Editing a minibinder against an NTP pyrophosphohydrolase

The starting design was a helical minibinder of 66 residues, set against an NTP pyrophosphohydrolase. All structures and binding effects described here were computed, and none was measured.

Target sequence: MTTPTHIVQLNGFARSPLVDVARPYEDQIRFSVRRMDGAKLWAYSLWRAPDGADLLAEIPFSEEYIQCAGDAEGVTVEVRVVDEAGTAHQYTVGKPTGGDDAEPTETIRWDEGRHSTKVHPHEVFSLDEAADLFVAYYRDNHVPSDHTLREI

Starting design: MKYLDSDELEELGYDLFDRFAKQLSAENRERFYRAFIRFLQVAAFSEYTAEEVEIILRYYFEEARQ

Folding the sequences together gives this model.
């Protein structure tokens, strides 16, 4: 019997349970994220599966996830969290920093440039850095606590 | 270690699906098929070997057989 803990979603639509019976979840995440080219694969998400999720069942939507979008030139990372009152909040993730509140000068683009967002310099990740965050999220259901979160 | 391209993945995936599906009731075959299609959509971006695809699809098949 199999109870998946997370759902992979690609490009905002292709969704499947993440199963690690053949390959460790860490490798699967890194292999997928490193293929982001902003065109064929321009977004990667991990959603928390509900308790008792069934491998073969229809995949429900969840309120909590981590997602990224971009390509090898730069990736934005966002998390969605439900607080104790049941309210969902969404955040842009940033690298640990010495605390500069500079303007959001960086533009991240995806889906062949059809979409973009402005972020601060410390909110731009490489594919490898984003993959590290996703591996941590799979393990702990949150990003490492030393990262910044900017509500959006 | 040789990772499948998308054409190879699809071809192997359907060959394995057909082989496993013959062993399922109509109801369980439908459940297996829907899960198989979802897996294929994601697997194209996960760089699997042929051996890994078979292990994963057998895992889905065993779940569907119950």

On the binder's second helix, Arg31 paired with the target's Asp54, Arg38 hydrogen-bonded to the backbone of its Leu56 and Ala57, and Val42 and Phe45 rested on its Leu10. The following loop faced the target's Arg23, Ser32 and Arg35, while the third helix covered its Val19, Val21, Ala22, Leu55 and Leu56. Each step began from the best design so far, the incumbent, and was compared with it.

The first step changed tyrosine 59 to glutamine and alanine 64 to tyrosine, both in the third helix, and ranked lower. Tyr59 had hydrogen-bonded to the target's Thr2 and lain across its Val19, Val21 and Leu55, whereas glutamine reached only Met1 and Val21. The new Tyr64 bonded to the target's Leu56 backbone, apparently without making up for the lost nonpolar cover.

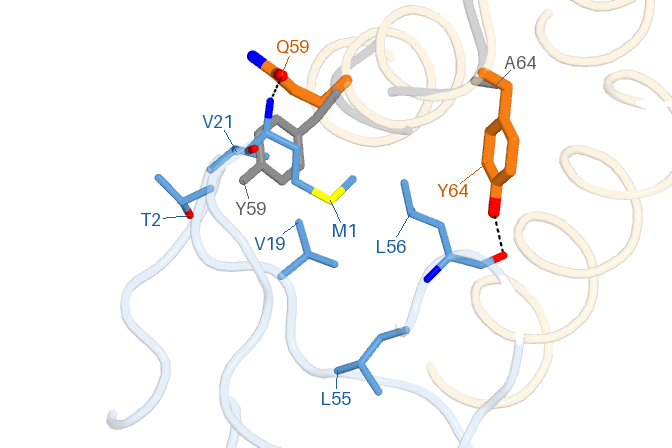
Tyrosine 59 to glutamine and alanine 64 to tyrosine near the target's Thr2, Val21 and Leu56, with old side chains gray, new ones orange and target residues blue. Here and below, any dashes link polar atoms that lie close in one sampled model; some don't hold up in repeat predictions, and the text doesn't count them.

Next came arginine 31 to phenylalanine with tyrosine 60 to valine, and predicted binding was reduced. The phenylalanine lay against the target's Leu56 and Ala57 but could not form the salt bridge to Asp54. Valine, in the third helix, fell short of the target's Leu55 and Leu56, which tyrosine had covered. Either loss could have been responsible.

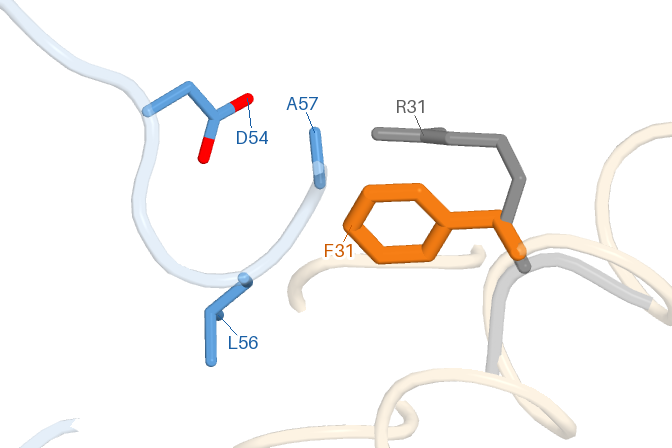
Arginine 31 to phenylalanine beside the target's Asp54, Leu56 and Ala57.

Arginine 31 to phenylalanine, now paired with phenylalanine 45 to valine, ranked worse. The bridge to the target's Asp54 disappeared again. At the end of the second helix, the small valine still touched the target's Leu10 and Lys40 but let go of Leu41, and its backbone hydrogen bond moved from Ser32 to Arg35. The two effects could not be separated.

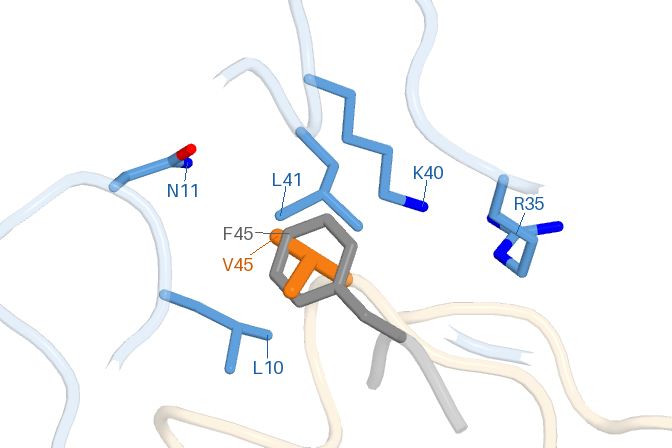
Phenylalanine 45 to valine among the target's Leu10, Arg35, Lys40 and Leu41.

Threonine 49 to isoleucine, in the loop, and glutamate 52 to lysine, in the third helix, were together predicted to be very harmful. Thr49 had only grazed the target's Arg23, but Glu52 had formed a salt bridge with it. Repulsion between lysine and arginine was a plausible cause, though the variant could not be placed on the target reliably enough to check.

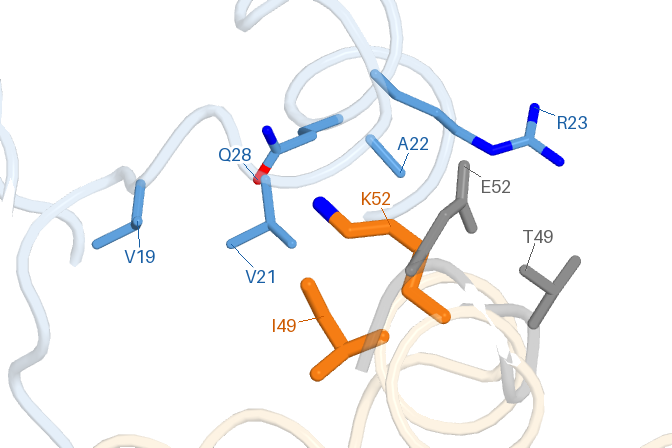
Glutamate 52 to lysine and threonine 49 to isoleucine, with the target's Val21, Ala22 and Arg23.

With arginine 31 to leucine and glutamate 63 to lysine, predicted binding was essentially unchanged. Leucine gave up the bridge to the target's Asp54. Lysine, late in the third helix, removed a negative charge near that same aspartate, kept the contacts with the target's Leu55 and Leu56, and reached Met1. A loss and a gain may have cancelled, and the incumbent stayed.

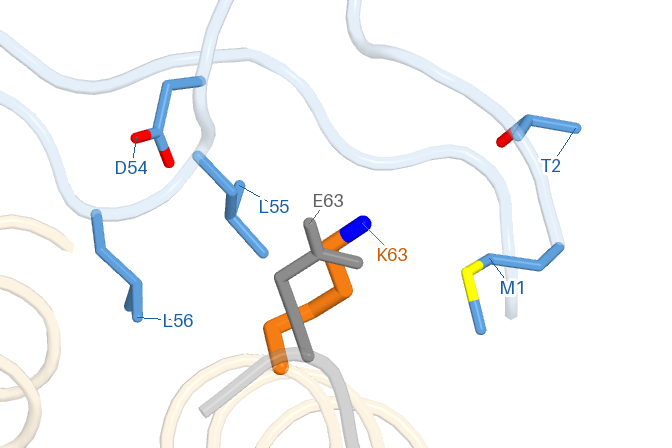
Glutamate 63 to lysine near the target's Met1, Asp54, Leu55 and Leu56.

Changing tyrosine 48 to alanine and glutamine 66 to asparagine was expected to reduce affinity. From the loop, Tyr48 had leaned on the target's Arg23 and hydrogen-bonded to its Gln28, and a methyl group could replace neither ring nor hydroxyl. This seemed the likelier cause, since the terminal Gln66 had hardly reached the target.

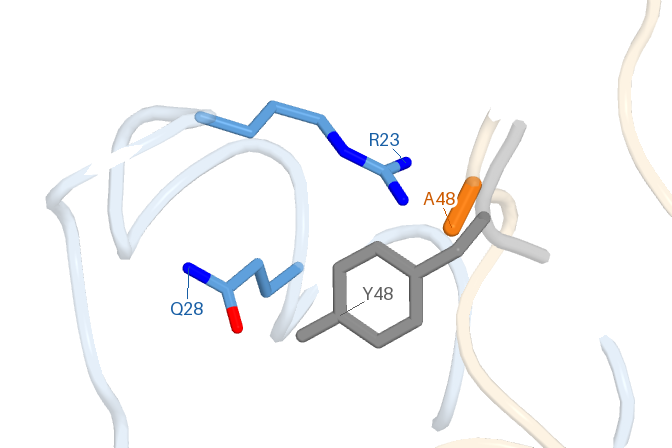
Tyrosine 48 to alanine beside the target's Arg23 and Gln28.

Glutamate 47 to serine together with tyrosine 59 to glycine ranked lower. In the loop, serine kept the backbone bond to the target's Arg23 but turned the salt bridge with Arg35 into a plain hydrogen bond. Glycine gave up nearly all of the tyrosine's contacts and may also have loosened the third helix.

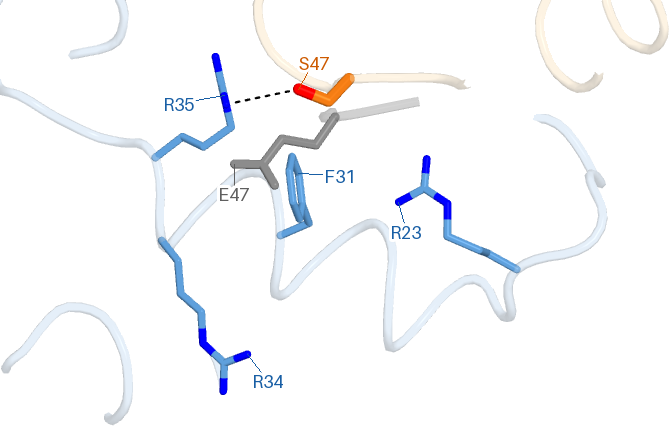
Glutamate 47 to serine near the target's Arg23, Phe31 and Arg35.

The pair alanine 44 to leucine and glutamine 66 to isoleucine was predicted to be harmless, though no improvement, and was not kept. Position 44, on the second helix, only brushed the target's Arg35 with either residue, and Ile66 found no lasting partner. The added nonpolar bulk apparently had nothing to rest against.

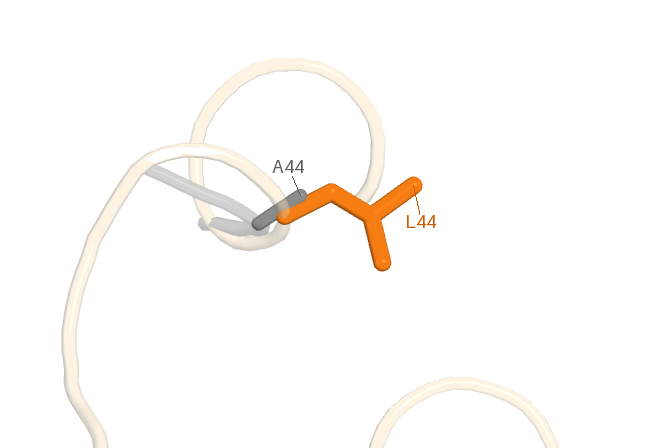
Alanine 44 to leucine, with no target residue close enough to be drawn.

Glutamate 47 to aspartate, combined with glutamate 63 to alanine, ranked higher and became the incumbent. The shorter acid preserved its contacts, including the salt bridge to the target's Arg35. Alanine still touched the target's Leu56, although no longer Leu55, and took the negative charge away from Asp54. Relief of that repulsion was a reasonable explanation, but neither edit was tested alone.

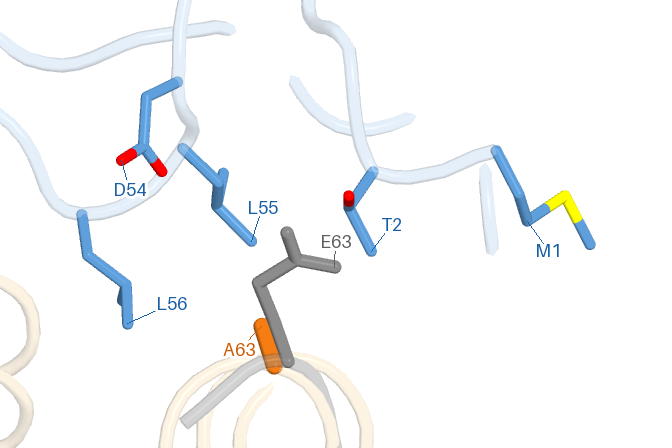
Glutamate 63 to alanine beside the target's Asp54, Leu55 and Leu56.

On the second helix, glutamine 41 to isoleucine with valine 42 to tryptophan ranked worse. Isoleucine largely lost the glutamine's contact with the target's Ala14. Tryptophan spread over the target's Leu10, Ala14, Arg15 and Ser16, while the binder's Arg38 moved a backbone bond from Leu56 to Leu55 and its Phe45 left Ser32 and Lys40. The large ring may have pushed the helix out of position.

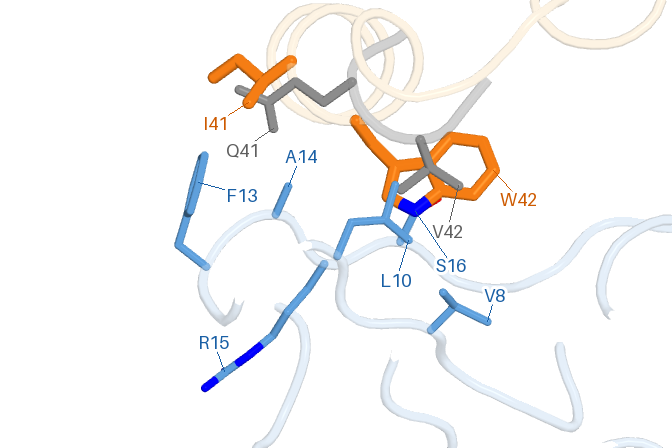
Valine 42 to tryptophan and glutamine 41 to isoleucine against the target's Leu10, Phe13, Ala14 and Ser16.

When arginine 38 to phenylalanine was joined by alanine 63 to proline, predicted binding was sharply reduced. No trustworthy pose emerged, so any explanation rested on chemistry. Phenylalanine could not donate the arginine's hydrogen bonds to the target's Leu56 and Ala57 backbone, and proline could have distorted the third helix where it met Leu56.

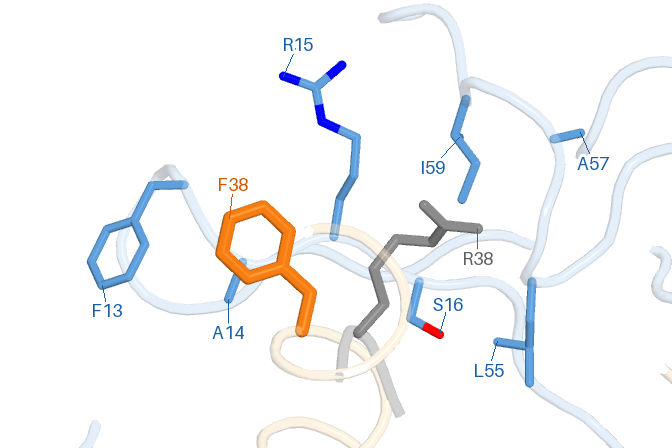
Arginine 38 to phenylalanine, with the target's Phe13, Leu55, Ala57 and Ile59.

Phenylalanine 45 to leucine, made alone, was expected to enhance affinity and was carried forward. The ring had lain on the target's Leu10, Lys40 and Leu41, whereas leucine settled on Leu10, Asn11 and Phe13. The binder's Val42 gained the target's Ala14 and Arg15, and its Tyr60 bonded to Ser16, although its Ser46 lost bonds to Arg23 and Ser32. The slimmer side chain seemed to let the helix sit better on the target's strands.

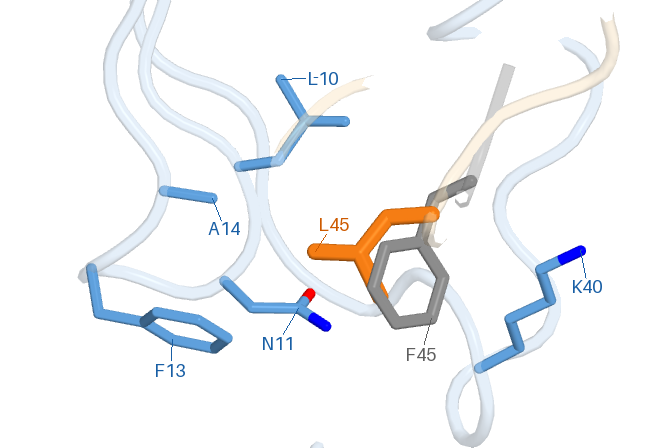
Phenylalanine 45 to leucine near the target's Leu10, Asn11 and Phe13, with the old binder laid onto the new pose.

At the binder's tail, glutamine 66 to tryptophan was predicted to be harmful. Both residues merely grazed the target's Met1, and the binder's Tyr59 lost touch with Thr2. The contacts offered little explanation beyond that.

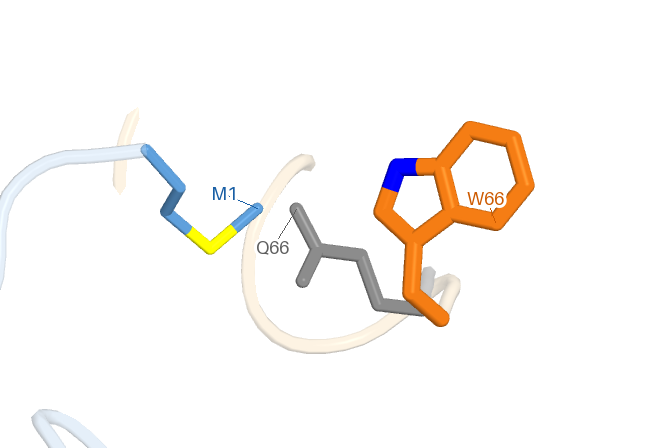
Glutamine 66 to tryptophan near the target's Met1.

Leucine 45 to isoleucine with glutamine 66 to proline ranked about level, leaving the incumbent in place. Isoleucine held the same target residues, Leu10, Asn11 and Phe13, and added Leu41, while proline made no stable contact. The site appeared to accept either aliphatic side chain of this size.

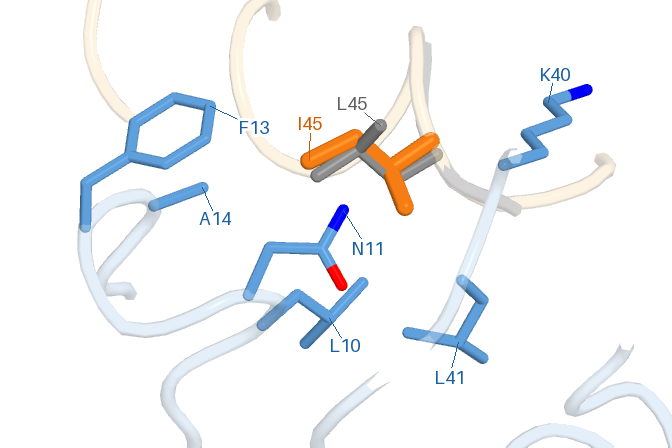
Leucine 45 to isoleucine among the target's Leu10, Asn11, Phe13 and Leu41.

Predicted binding was improved by serine 46 to threonine with tyrosine 59 to isoleucine, and both edits joined the incumbent. Serine had made a backbone bond to the target's Lys40; threonine, with its extra methyl group, touched Leu10 and hydrogen-bonded to Ser32. Isoleucine kept the target's Thr2 and Val19 but released Val21 and Leu55, and the third helix shifted its contacts from Ala22 toward Val21. Unlike glutamine or glycine, it offered a compact nonpolar surface, though its share of the gain was unknown.

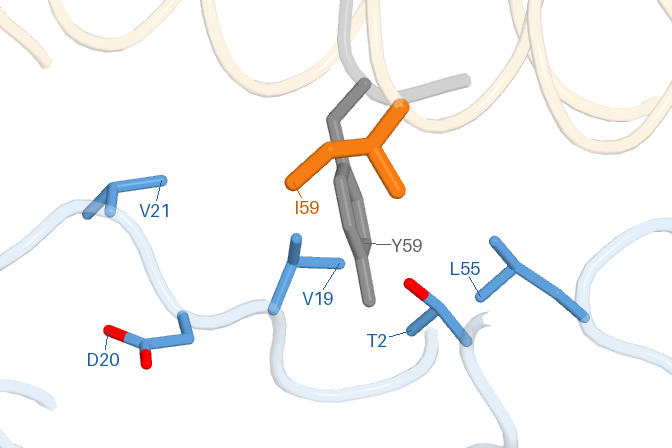
Tyrosine 59 to isoleucine beside the target's Thr2, Val19, Val21 and Leu55.

Near the binder's amino terminus, tyrosine 3 to glutamate ranked lower. The ring had rested on the target's Phe31, and glutamate exchanged this for a salt bridge with Arg35, already the partner of the binder's Asp47. Asp47 lost its backbone bond to the target's Arg23, and the binder's Leu45 and Thr46 slipped off Phe13 and Leu10 respectively. The new charge pair seemed worth less than the packing it displaced.

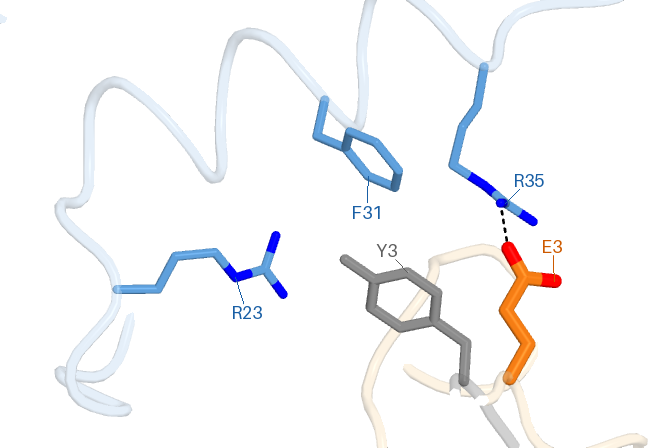
Tyrosine 3 to glutamate near the target's Arg23, Phe31 and Arg35.

Glutamine 41 to valine, by itself, was expected to reduce affinity. Valine touched the target's Phe13 instead of Ala14, the binder's Val42 lost Leu10 and Arg15, and its Thr46 lost the bond to Ser32. As with isoleucine earlier, a side chain branching close to the backbone may have fitted here less well than flexible glutamine.

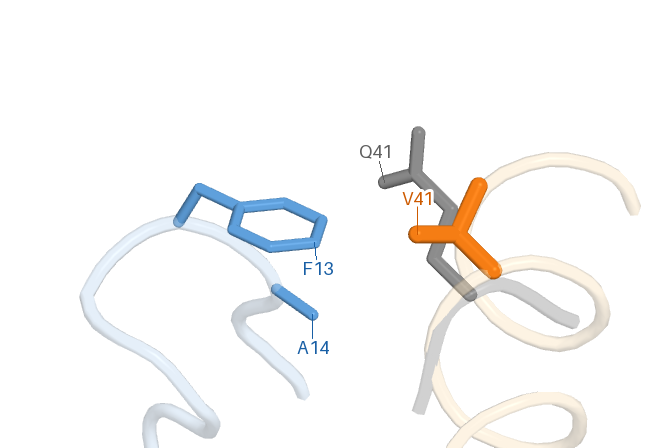
Glutamine 41 to valine beside the target's Phe13 and Ala14.

Glutamate 52 to phenylalanine, also alone, ranked far worse. The ring lay on the target's Ala22 and Arg23, but the salt bridge to Arg23 was gone, and the binder's Leu45 and Thr46 lost packing on the target's Leu10 to Phe13 stretch. New contacts elsewhere did not compensate. Together with the lysine variant, this suggested that the negative charge mattered.

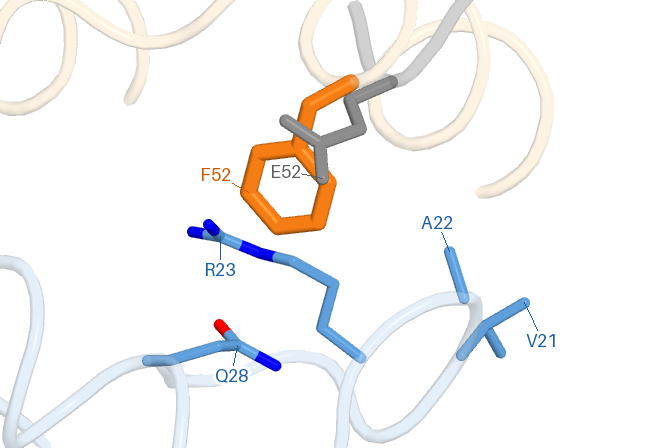
Glutamate 52 to phenylalanine near the target's Val21, Ala22 and Arg23.

The best design overall carried phenylalanine 45 to leucine, serine 46 to threonine, glutamate 47 to aspartate, tyrosine 59 to isoleucine and glutamate 63 to alanine. It ranked far better than the start, with a confidently predicted interface.

Final design: MKYLDSDELEELGYDLFDRFAKQLSAENRERFYRAFIRFLQVAALTDYTAEEVEIILRIYFEAARQ

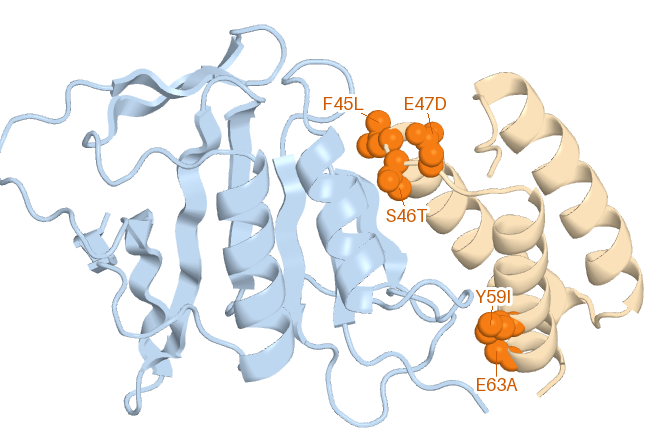
The whole final complex, with the target pale blue, the binder pale orange and the side chains that differ from the start as orange spheres.

For this target, the predictions favored moderately sized nonpolar side chains on its exposed nonpolar patches: leucine or isoleucine at binder position 45 and valine at 42 around the target's Leu10, and isoleucines at 55, 56 and 59 over its Val19 and Val21. They also favored keeping the binder's Tyr3 against the target's Phe31 and its Gln41 against Ala14. With less certainty, since the edits came in pairs, they supported threonine at 46 and tyrosines at 48 and 60.

Around that packing, the predictions favored matched charges, most clearly the binder's Glu52 facing the target's Arg23. Paired edits also pointed to an acid at binder position 47 for the target's Arg35, Arg31 for its Asp54, Arg38 for its Leu56 and Ala57 backbone, and a small neutral residue at 63. They argued against placing like charges together, trading fitted packing for an extra salt bridge, putting valine at 41, and adding bulk at the tail, where the target offered almost nothing to touch.